A tryptophan with a glutamate beside it marks this site, at the start of a helix in a GNAT-family acetyltransferase from Eubacteriales. Around the pair lie the target's N-terminal strand, a lysine-bearing helix and a positively charged loop. The binder is a helical minibinder of 72 residues.

Target sequence: MNIERNGLTWEIFDSIRRYADMQIYEKTDIIEALKNTLYSVVIYDRKKPVAIGRIVGDGRIAFFIKDVVVHPDYRNKHVGTMVVNELLDYIESCCCENPYIGLMAMPHTEEFYEKFGFIARPTERYGAGMICLNRRKV

Starting binder: NENDEFEYSEEMLEYYAGMALAHMVKDGEEDFEQYLKDNGYTEAQVEHLVELYNSSTPEELEAFADAYEADQ

The predicted pose of the binder on its target:
Amino acid sequence: MNIERNGLTWEIFDSIRRYADMQIYEKTDIIEALKNTLYSVVIYDRKKPVAIGRIVGDGRIAFFIKDVVVHPDYRNKHVGTMVVNELLDYIESCCCENPYIGLMAMPHTEEFYEKFGFIARPTERYGAGMICLNRRKV
Amino acid sequence: NENDEFEYSEEMLEYYAGMALAHMVKDGEEDFEQYLKDNGYTEAQVEHLVELYNSSTPEELEAFADAYEADQ
């Protein structure tokens, strides 16, 4: 399998997310989001893109891992591990001494991320993760 | 350096070209190179895909797009 760095296109982003039954975004929103993406990876099996991942952040202090998605036919083949390792390697290449590295895990994926050293929150030291739903619908 | 050793295979470029052509046609666009640039392809992707496009017959390009559509 081959790894392309910083080559994630809107078509691959949209296609893989549809295979994974995730929320769909408009093409123009995807293109804009990718322009503001700090780092991305695409994993290929021969010609076919089979997994993606990306980082949003400031390149030094704060990094948020987004869109770690594996094509359904490639689950349990260590492809997700390849993605996360590439993203963490990038962060280590540019982060400060004590970076803030976070993500929001999909349900039932917590154990996958814990093997890379991620900590499920809340803990005694770290409060809950917080999200805000789209306020325009209220 | 290992980070610079990623290379596009012919199979990968044909898949990308099929995908981009299918979407370009749906969008009603006609300038392939400009379409790639406007849609966030990297300089390396544009260079390779334009080379493939310019070296392909209309029938080959249609086959790339048809193969992409059939895979969906």
């Amino acid at each position: 399998m081959n790894i392309e760095r910083n080559g994630l296109t809107w078509e691959i982003f949209d296609s893989i997310r549809r295979y994974a039954d995730m929320q769909i975004y408009e093409k123009t929103d995807i293109i804009e989001a990718l322009k503001n993406t700090l780092y991305s990876v695409v994993i290929y099996d021969r010609k076919k893109p089979v997994a993606i991942g990306r980082i949003v952040g400031d390149g030094r202090i704060a990094f948020f891992i987004k869109d770690v998605v594996v094509h359904p036919d490639y689950r349990n083949k260590h492809v997700g591990t390849m993605v996360v390792n590439e993203l963490l390697d990038y962060i280590e290449s540019c982060c400060c001494e004590n970076p803030y590295i976070g993500l929001m895990a999909m349900p039932h994926t917590e154990e996958f991320y814990e093997k890379f050293g991620f900590i499920a929150r809340p803990t005694e030291r770290y409060g809950a993760g917080m999200i805000c739903l789209n306020r325009r619908k209220v | 350096n290992e980070n610079d050793e990623f290379e596009y295979s012919e199979e990968m470029l044909e898949y990308y070209a099929g995908m981009a052509l299918a979407h370009m046609v749906k969008d009603g666009e006609e300038d392939f190179e400009q379409y790639l640039k406007d849609n966030g392809y990297t300089e390396a992707q544009v260079e390779h895909l334009v080379e493939l496009y310019n070296s392909s017959t209309p029938e080959e390009l249609e086959a790339f797009a048809d193969a992409y559509e059939a895979d969906q």

All structures and changes in binding here come from a prediction model, with nothing measured at the bench.

At the start, the binder's N-terminal loop lies by the target's first strand, around E4. Its first helix runs past the target's K47 and Y44 toward W10 and E11, and its second helix meets the target's K27 and I31. Each mutant is compared with the baseline, the best design up to that point.

With H23S+D71E, predicted affinity rises. In the binder's first helix, H23 rests against the target's W10 and E11, while the smaller serine keeps only W10. In the fourth helix, D71 grazes the target's Y19 and K48, and the glutamate grazes only Y19. These contacts do not explain the gain, and neither swap can be credited alone. Both enter the baseline.

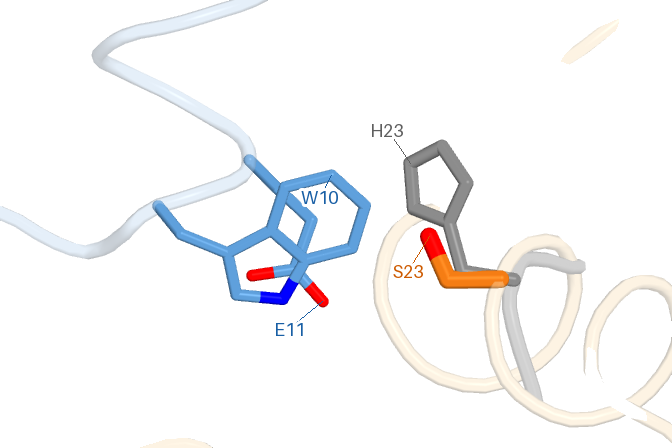
H23S beside the target's W10 and E11, with the old side chain gray, the new one orange and target residues blue. These views use one predicted model apiece and draw its polar contacts as dashes; the text follows the consensus of the predictions, so the two can differ.

D4E leaves computed binding about where it was. This position in the binder's N-terminal loop only brushes the target's R5, with either acid. An extra methylene at the rim seems to matter little, and D4 stays.

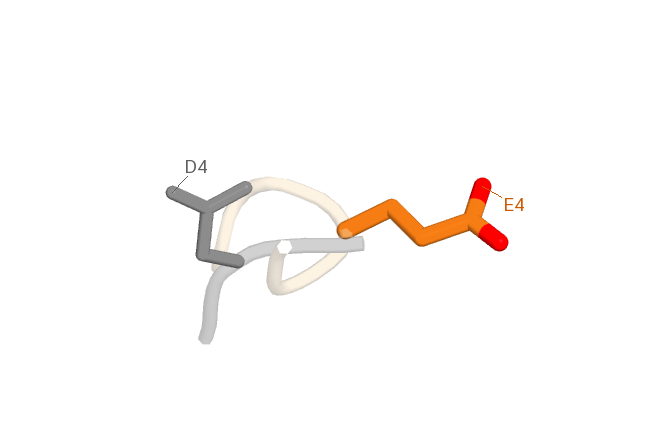
D4E, with the old binder laid onto the new pose and no target residue near enough to draw.

Q45E is much less likely to bind, by the model. From the binder's third helix, Q45 hydrogen-bonds to the target's E4 and to the backbone of G7. The mutant cannot be placed reliably on the target. Glutamate has nearly the same shape as glutamine, but it lacks the amide donor and would bring a negative charge up to E4, which probably accounts for the loss.

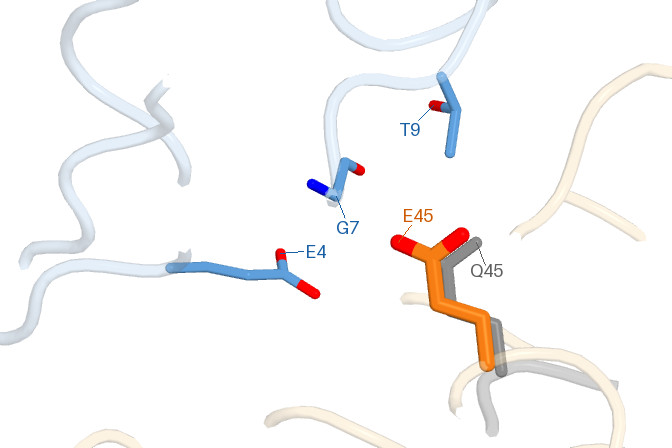
Q45E with the target's E4, G7 and T9.

A20R comes out far behind in the prediction. The binder's A20, in the first helix, makes only glancing contact with the target's E11. An arginine might seem a good partner for that acid, yet no dependable complex emerges. There may simply be too little room for a long side chain.

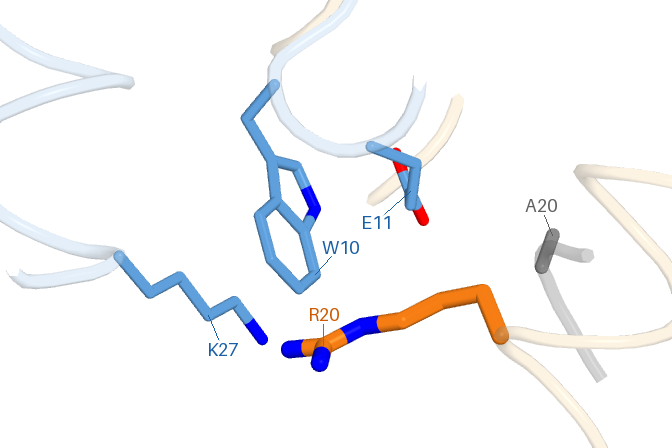
A20R laid onto the earlier pose, near the target's W10, E11 and K27.

F6W+N39D is predicted to impair binding severely. F6, in the binder's N-terminal loop, nestles among the target's N2, I3, E4 and Y44. N39, in the second helix, hydrogen-bonds to the target's K27 and leans on I31. With both changed, the binding mode becomes uncertain. The indole may be too large, or the aspartate may sit poorly by the nonpolar I31 despite the nearby lysine, but this mutant cannot tell us which.

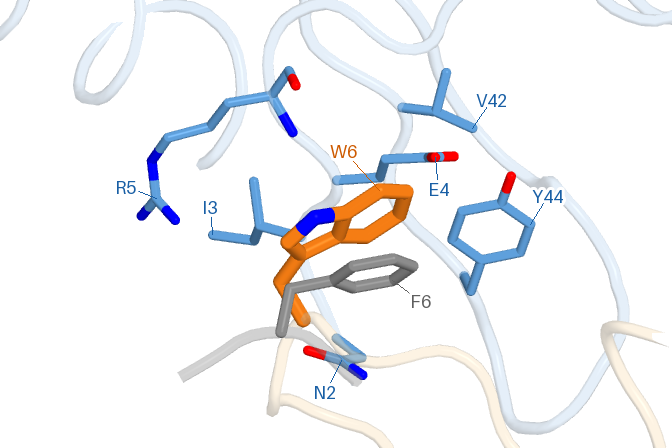
F6W laid onto the earlier pose, among the target's N2, I3, E4, R5, V42 and Y44.

For E11W+D27W, computed binding goes down sharply. Both binder acids belong to the first helix: E11 forms a salt bridge with the target's R46 and lies against K47, and D27 pairs with the target's K27. The model finds no convincing arrangement for the mutant. Replacing charge partners with bulky neutral rings is a plausible cause, though the share of each swap is unknown.

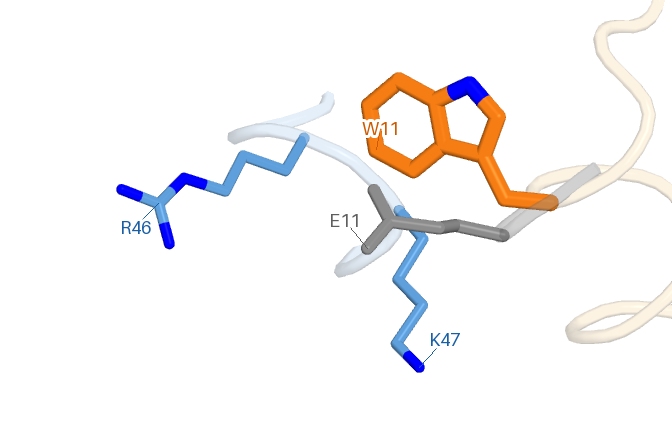
E11W facing the target's R46 and K47.

F6L makes predicted affinity fall steeply. Leucine keeps this loop position hydrophobic, yet the fit against the target's N2, I3, E4 and Y44 gives way to an unsettled complex. Since the swap is made alone, it suggests that the patch needs the size and flat face of a phenyl ring.

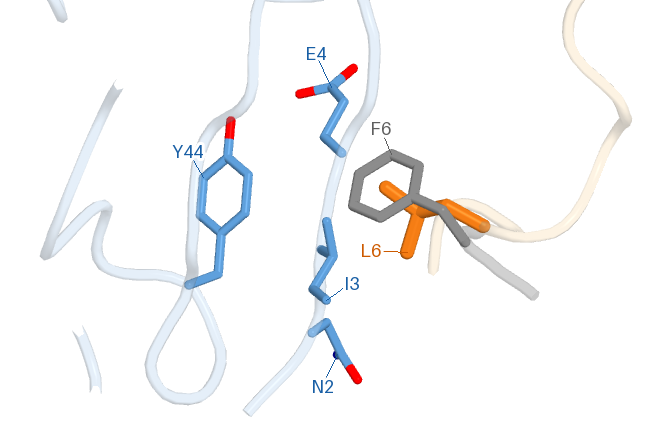
F6L with the target's N2, I3, E4 and Y44.

Y16M comes out far ahead in the prediction. In the binder's first helix, Y16 hydrogen-bonds to the target's E4 and Y44 and presses against I12 and Y44, whereas methionine only skims E4 and Y44. Elsewhere, binder S23 gains contact with the target's E11, and binder Y35 trades its hydrogen bond to K27 for bonds to the target's W10 and E11. A slimmer, flexible side chain may let the binder settle more favorably, so a residue with many contacts is not necessarily the best one for its place. M16 joins the baseline.

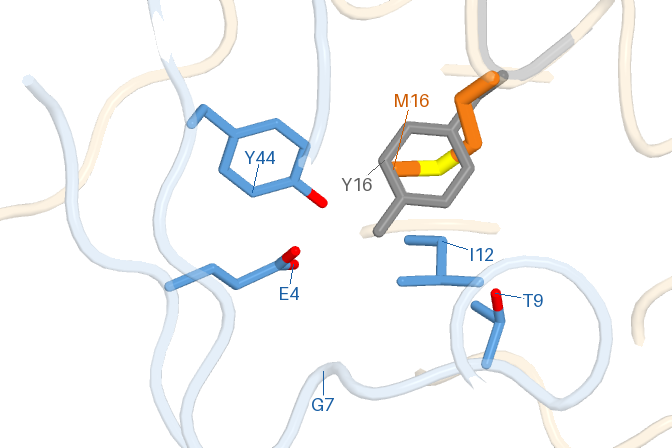
Y16M with the target's E4, G7, T9, I12 and Y44.

M12F+G40T is predicted to improve binding. In the first helix, binder M12 touches the target's Y44 and K47, and phenylalanine keeps only Y44, a fellow aromatic. In the loop after the second helix, G40 has no consistent partner, while threonine reaches the target's I31 and K35. Binder E2 also engages the target's R5 and N6, although Y8 loosens its hold on the target's E4 and S23 leaves W10. Either the ring or the newly covered surface could be responsible, and both swaps are carried forward.

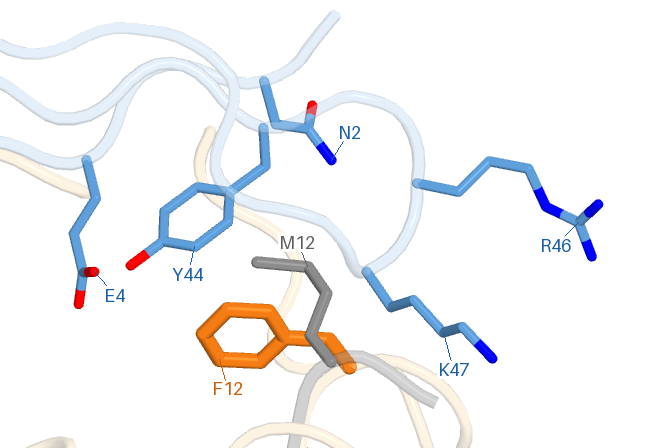
M12F with the target's N2, E4, Y44, R46 and K47.

With Y41N, computed binding drops a long way. Y41, in the loop between the binder's second and third helices, lies across the target's T9 and E11 and hydrogen-bonds to E11. Asparagine just brushes T9, apparently too short to do either job. Other contacts go too: binder E2 against the target's R5, S23 against its E11, and Y35 with its W10. The tyrosine seems to steady the interface beyond its own patch.

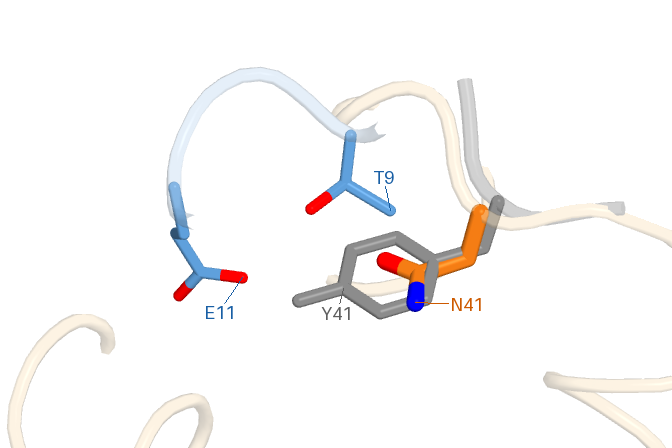
Y41N beside the target's T9 and E11.

Y8K is predicted to weaken binding greatly. Y8, in the binder's N-terminal loop, now only grazes the target's E4, and lysine finds no lasting partner despite its opposite charge. The loop rearranges: binder N3 bonds to the target's I3 backbone and F6 meets R46, but E2 loses R5 and N6, and binder E7 comes close to the like-charged target E4. Perhaps the tyrosine's main role is to hold the loop in shape.

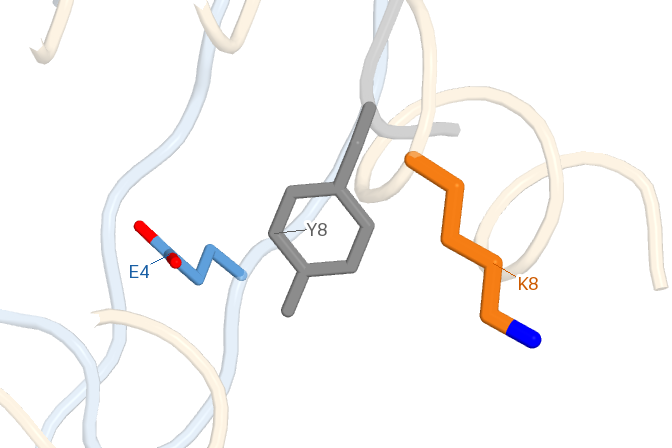
Y8K near the target's E4.

N39Q+Y41Q falls far behind in the prediction. In the baseline, binder N39 rests on the target's W10 and I31 and bonds to K27, while Y41 covers T9 and E11. The mutant has no well-defined placement. Losing the tyrosine could be enough, given Y41N, so we learn little about the longer amide at 39.

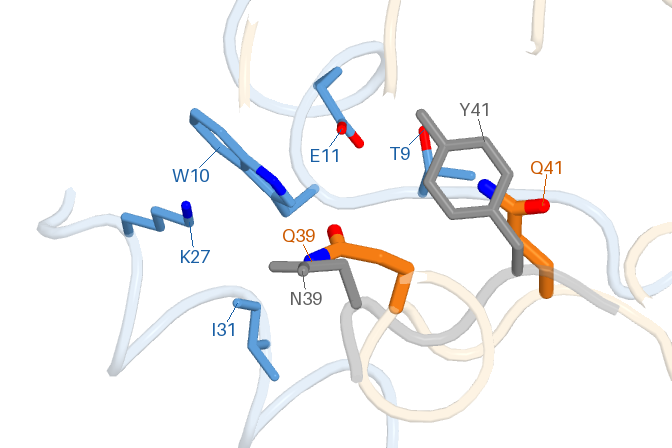
N39Q+Y41Q with the target's T9, W10, E11, K27 and I31.

E2A+T40V is about as likely to bind as the baseline, by the model. At binder position 2, alanine loses the hydrogen bond to the target's N6 but still touches R5 and keeps the backbone bond to it, which needs no particular side chain. At 40, valine retains the target's K35 and lets go of I31. Unless the effects cancel, neither the acid nor the hydroxyl is essential. The baseline keeps E2 and T40.

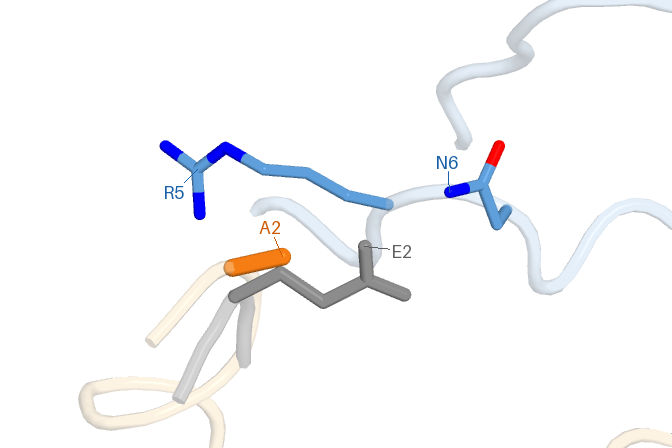
E2A beside the target's R5 and N6.

For E2Q+Y15E, predicted affinity falls heavily. Binder E2 contacts the target's R5 and N6, and Y15, in the first helix, lies against the target's K47 and P49. The model cannot settle on a complex for the mutant. Because position 2 accepted alanine in another pair, suspicion falls on Y15E. An aromatic face suits proline and the carbon chain of lysine, and a carboxylate is a poor substitute.

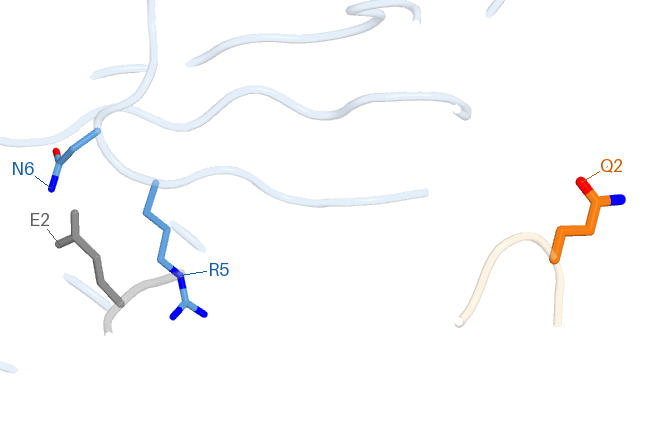
E2Q laid onto the earlier pose, by the target's R5 and N6.

Y35R+Y41R is far less likely to bind, according to the model. Y35, in the binder's second helix, hydrogen-bonds to the target's W10 and E11, and Y41 also bonds to that glutamate. Arginines might be expected to pair with it, but no trustworthy pose results. Opposite charge does not appear to make up for the shape and packing of the rings.

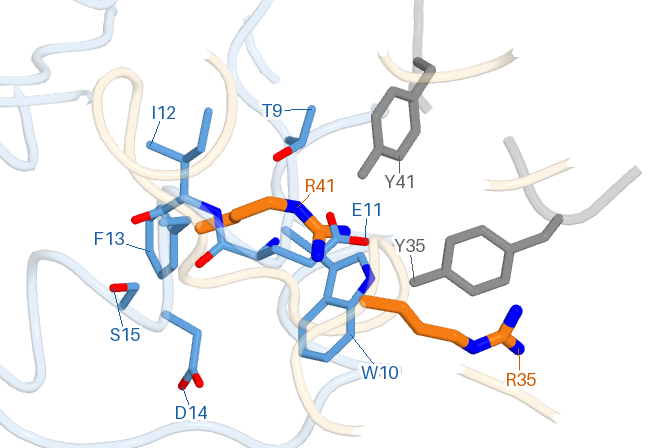
Y35R+Y41R laid onto the earlier pose, along the target's T9 to S15.

N3K+Y41N sends computed binding far down. N3, in the binder's N-terminal loop, sits against the target's E4 and R5 and bonds to the R5 backbone. Those contacts, and those of Y41 with T9 and E11, give way to an uncertain placement. Y41N already does great harm alone in the prediction, so the lysine's effect cannot be read, except that it offers no rescue.

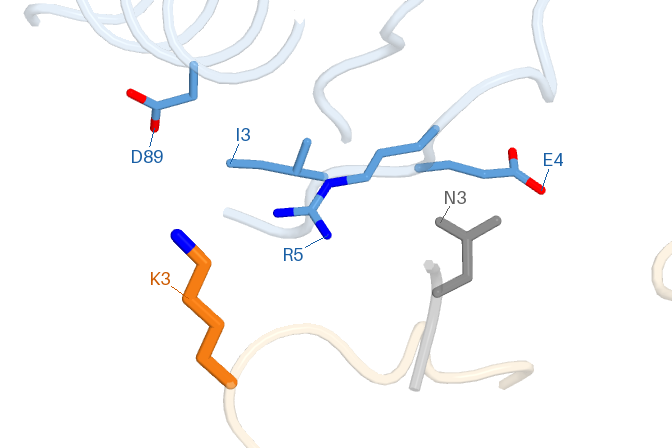
N3K laid onto the earlier pose, near the target's I3, E4, R5 and D89.

A20Y is predicted to impair binding badly. Where the binder's alanine lightly meets the target's E11, tyrosine could in principle donate a hydrogen bond, but the complex is left poorly defined. Arginine and tyrosine differ in charge and share bulk, so crowding is the simplest explanation for both results.

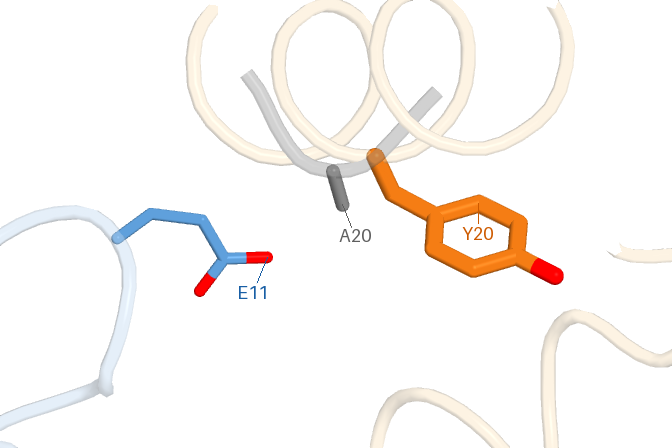
A20Y laid onto the earlier pose, next to the target's E11.

With N3D+Y35F, predicted affinity falls by a wide margin. Aspartate at binder position 3 loses the backbone bond to the target's R5 and the contact with E4, whose charge may repel it. Phenylalanine at 35 has no hydroxyl to bond with the target's W10 and E11, and only skims E11 and K27. Binder S23 gains a hydrogen bond to the target's E11, but E2 loses R5 and N6. Both swaps remove polar contacts, and either could drive the decline.

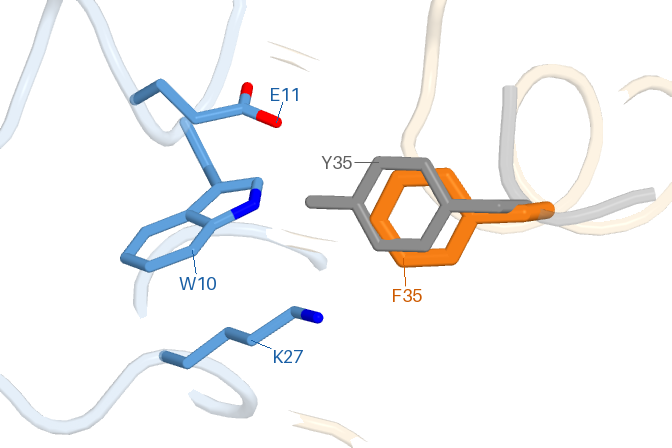
Y35F with the target's W10, E11 and K27.

F12D+Y35R ends up far behind in the prediction. Binder F12 gives up its ring against the target's Y44, Y35 gives up its hydroxyl by W10 and E11, and the model offers no credible pose. An aspartate seems ill suited to an aromatic partner, but Y35R has also appeared in another losing pair, so the blame cannot be assigned.

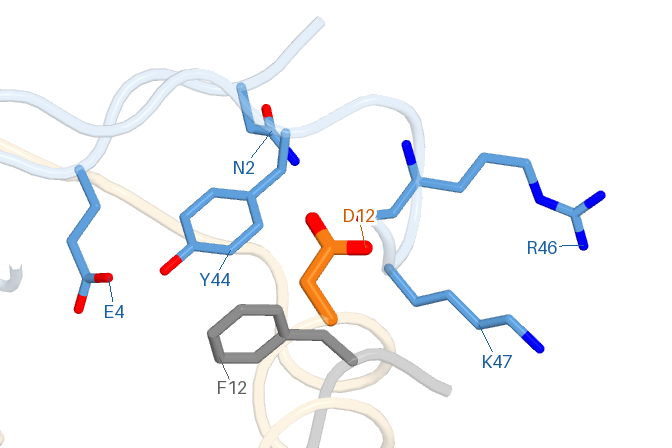
F12D laid onto the earlier pose, near the target's N2, E4, Y44, R46 and K47.

The best design overall carries M12F+Y16M+H23S+G40T+D71E. It comes out far ahead of the start in the prediction, with a confidently modelled interface in which binder E71 now forms a salt bridge with the target's K47.

Final binder: NENDEFEYSEEFLEYMAGMALASMVKDGEEDFEQYLKDNTYTEAQVEHLVELYNSSTPEELEAFADAYEAEQ

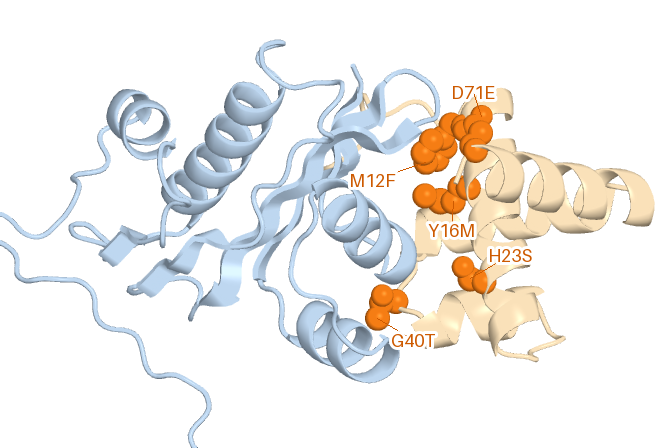
The whole final complex, with the target pale blue, the binder pale orange and side chains that differ from the start as orange spheres.

What the predictions favor against this target is well-fitted rings and hydrogen-bond donors. Single swaps give the firmest evidence: phenylalanine at binder position 6 against the target's first strand and Y44, tyrosine at 41 over its T9 and E11, and neutral glutamine at 45 by its E4 and G7. They also favor methionine over tyrosine at 16, a small residue at 20, and tyrosine over lysine at 8.

Paired swaps support the rest less directly. The binder seems to do best with Y35 bonding to the target's W10 and E11, N3 and N39 at its R5 and K27, F12 against its Y44, and Y15 against its K47 and P49. Binder acids at 11 and 27 suit the target's R46 and K27, and a small branched residue at 40 reaches its K35. Binder positions 2 and 4 appear more forgiving.

The predictions argue against bulk at binder position 20, an acid facing the target's E4 from position 45, and the replacement of a fitted ring with a charged residue merely because an opposite charge lies nearby.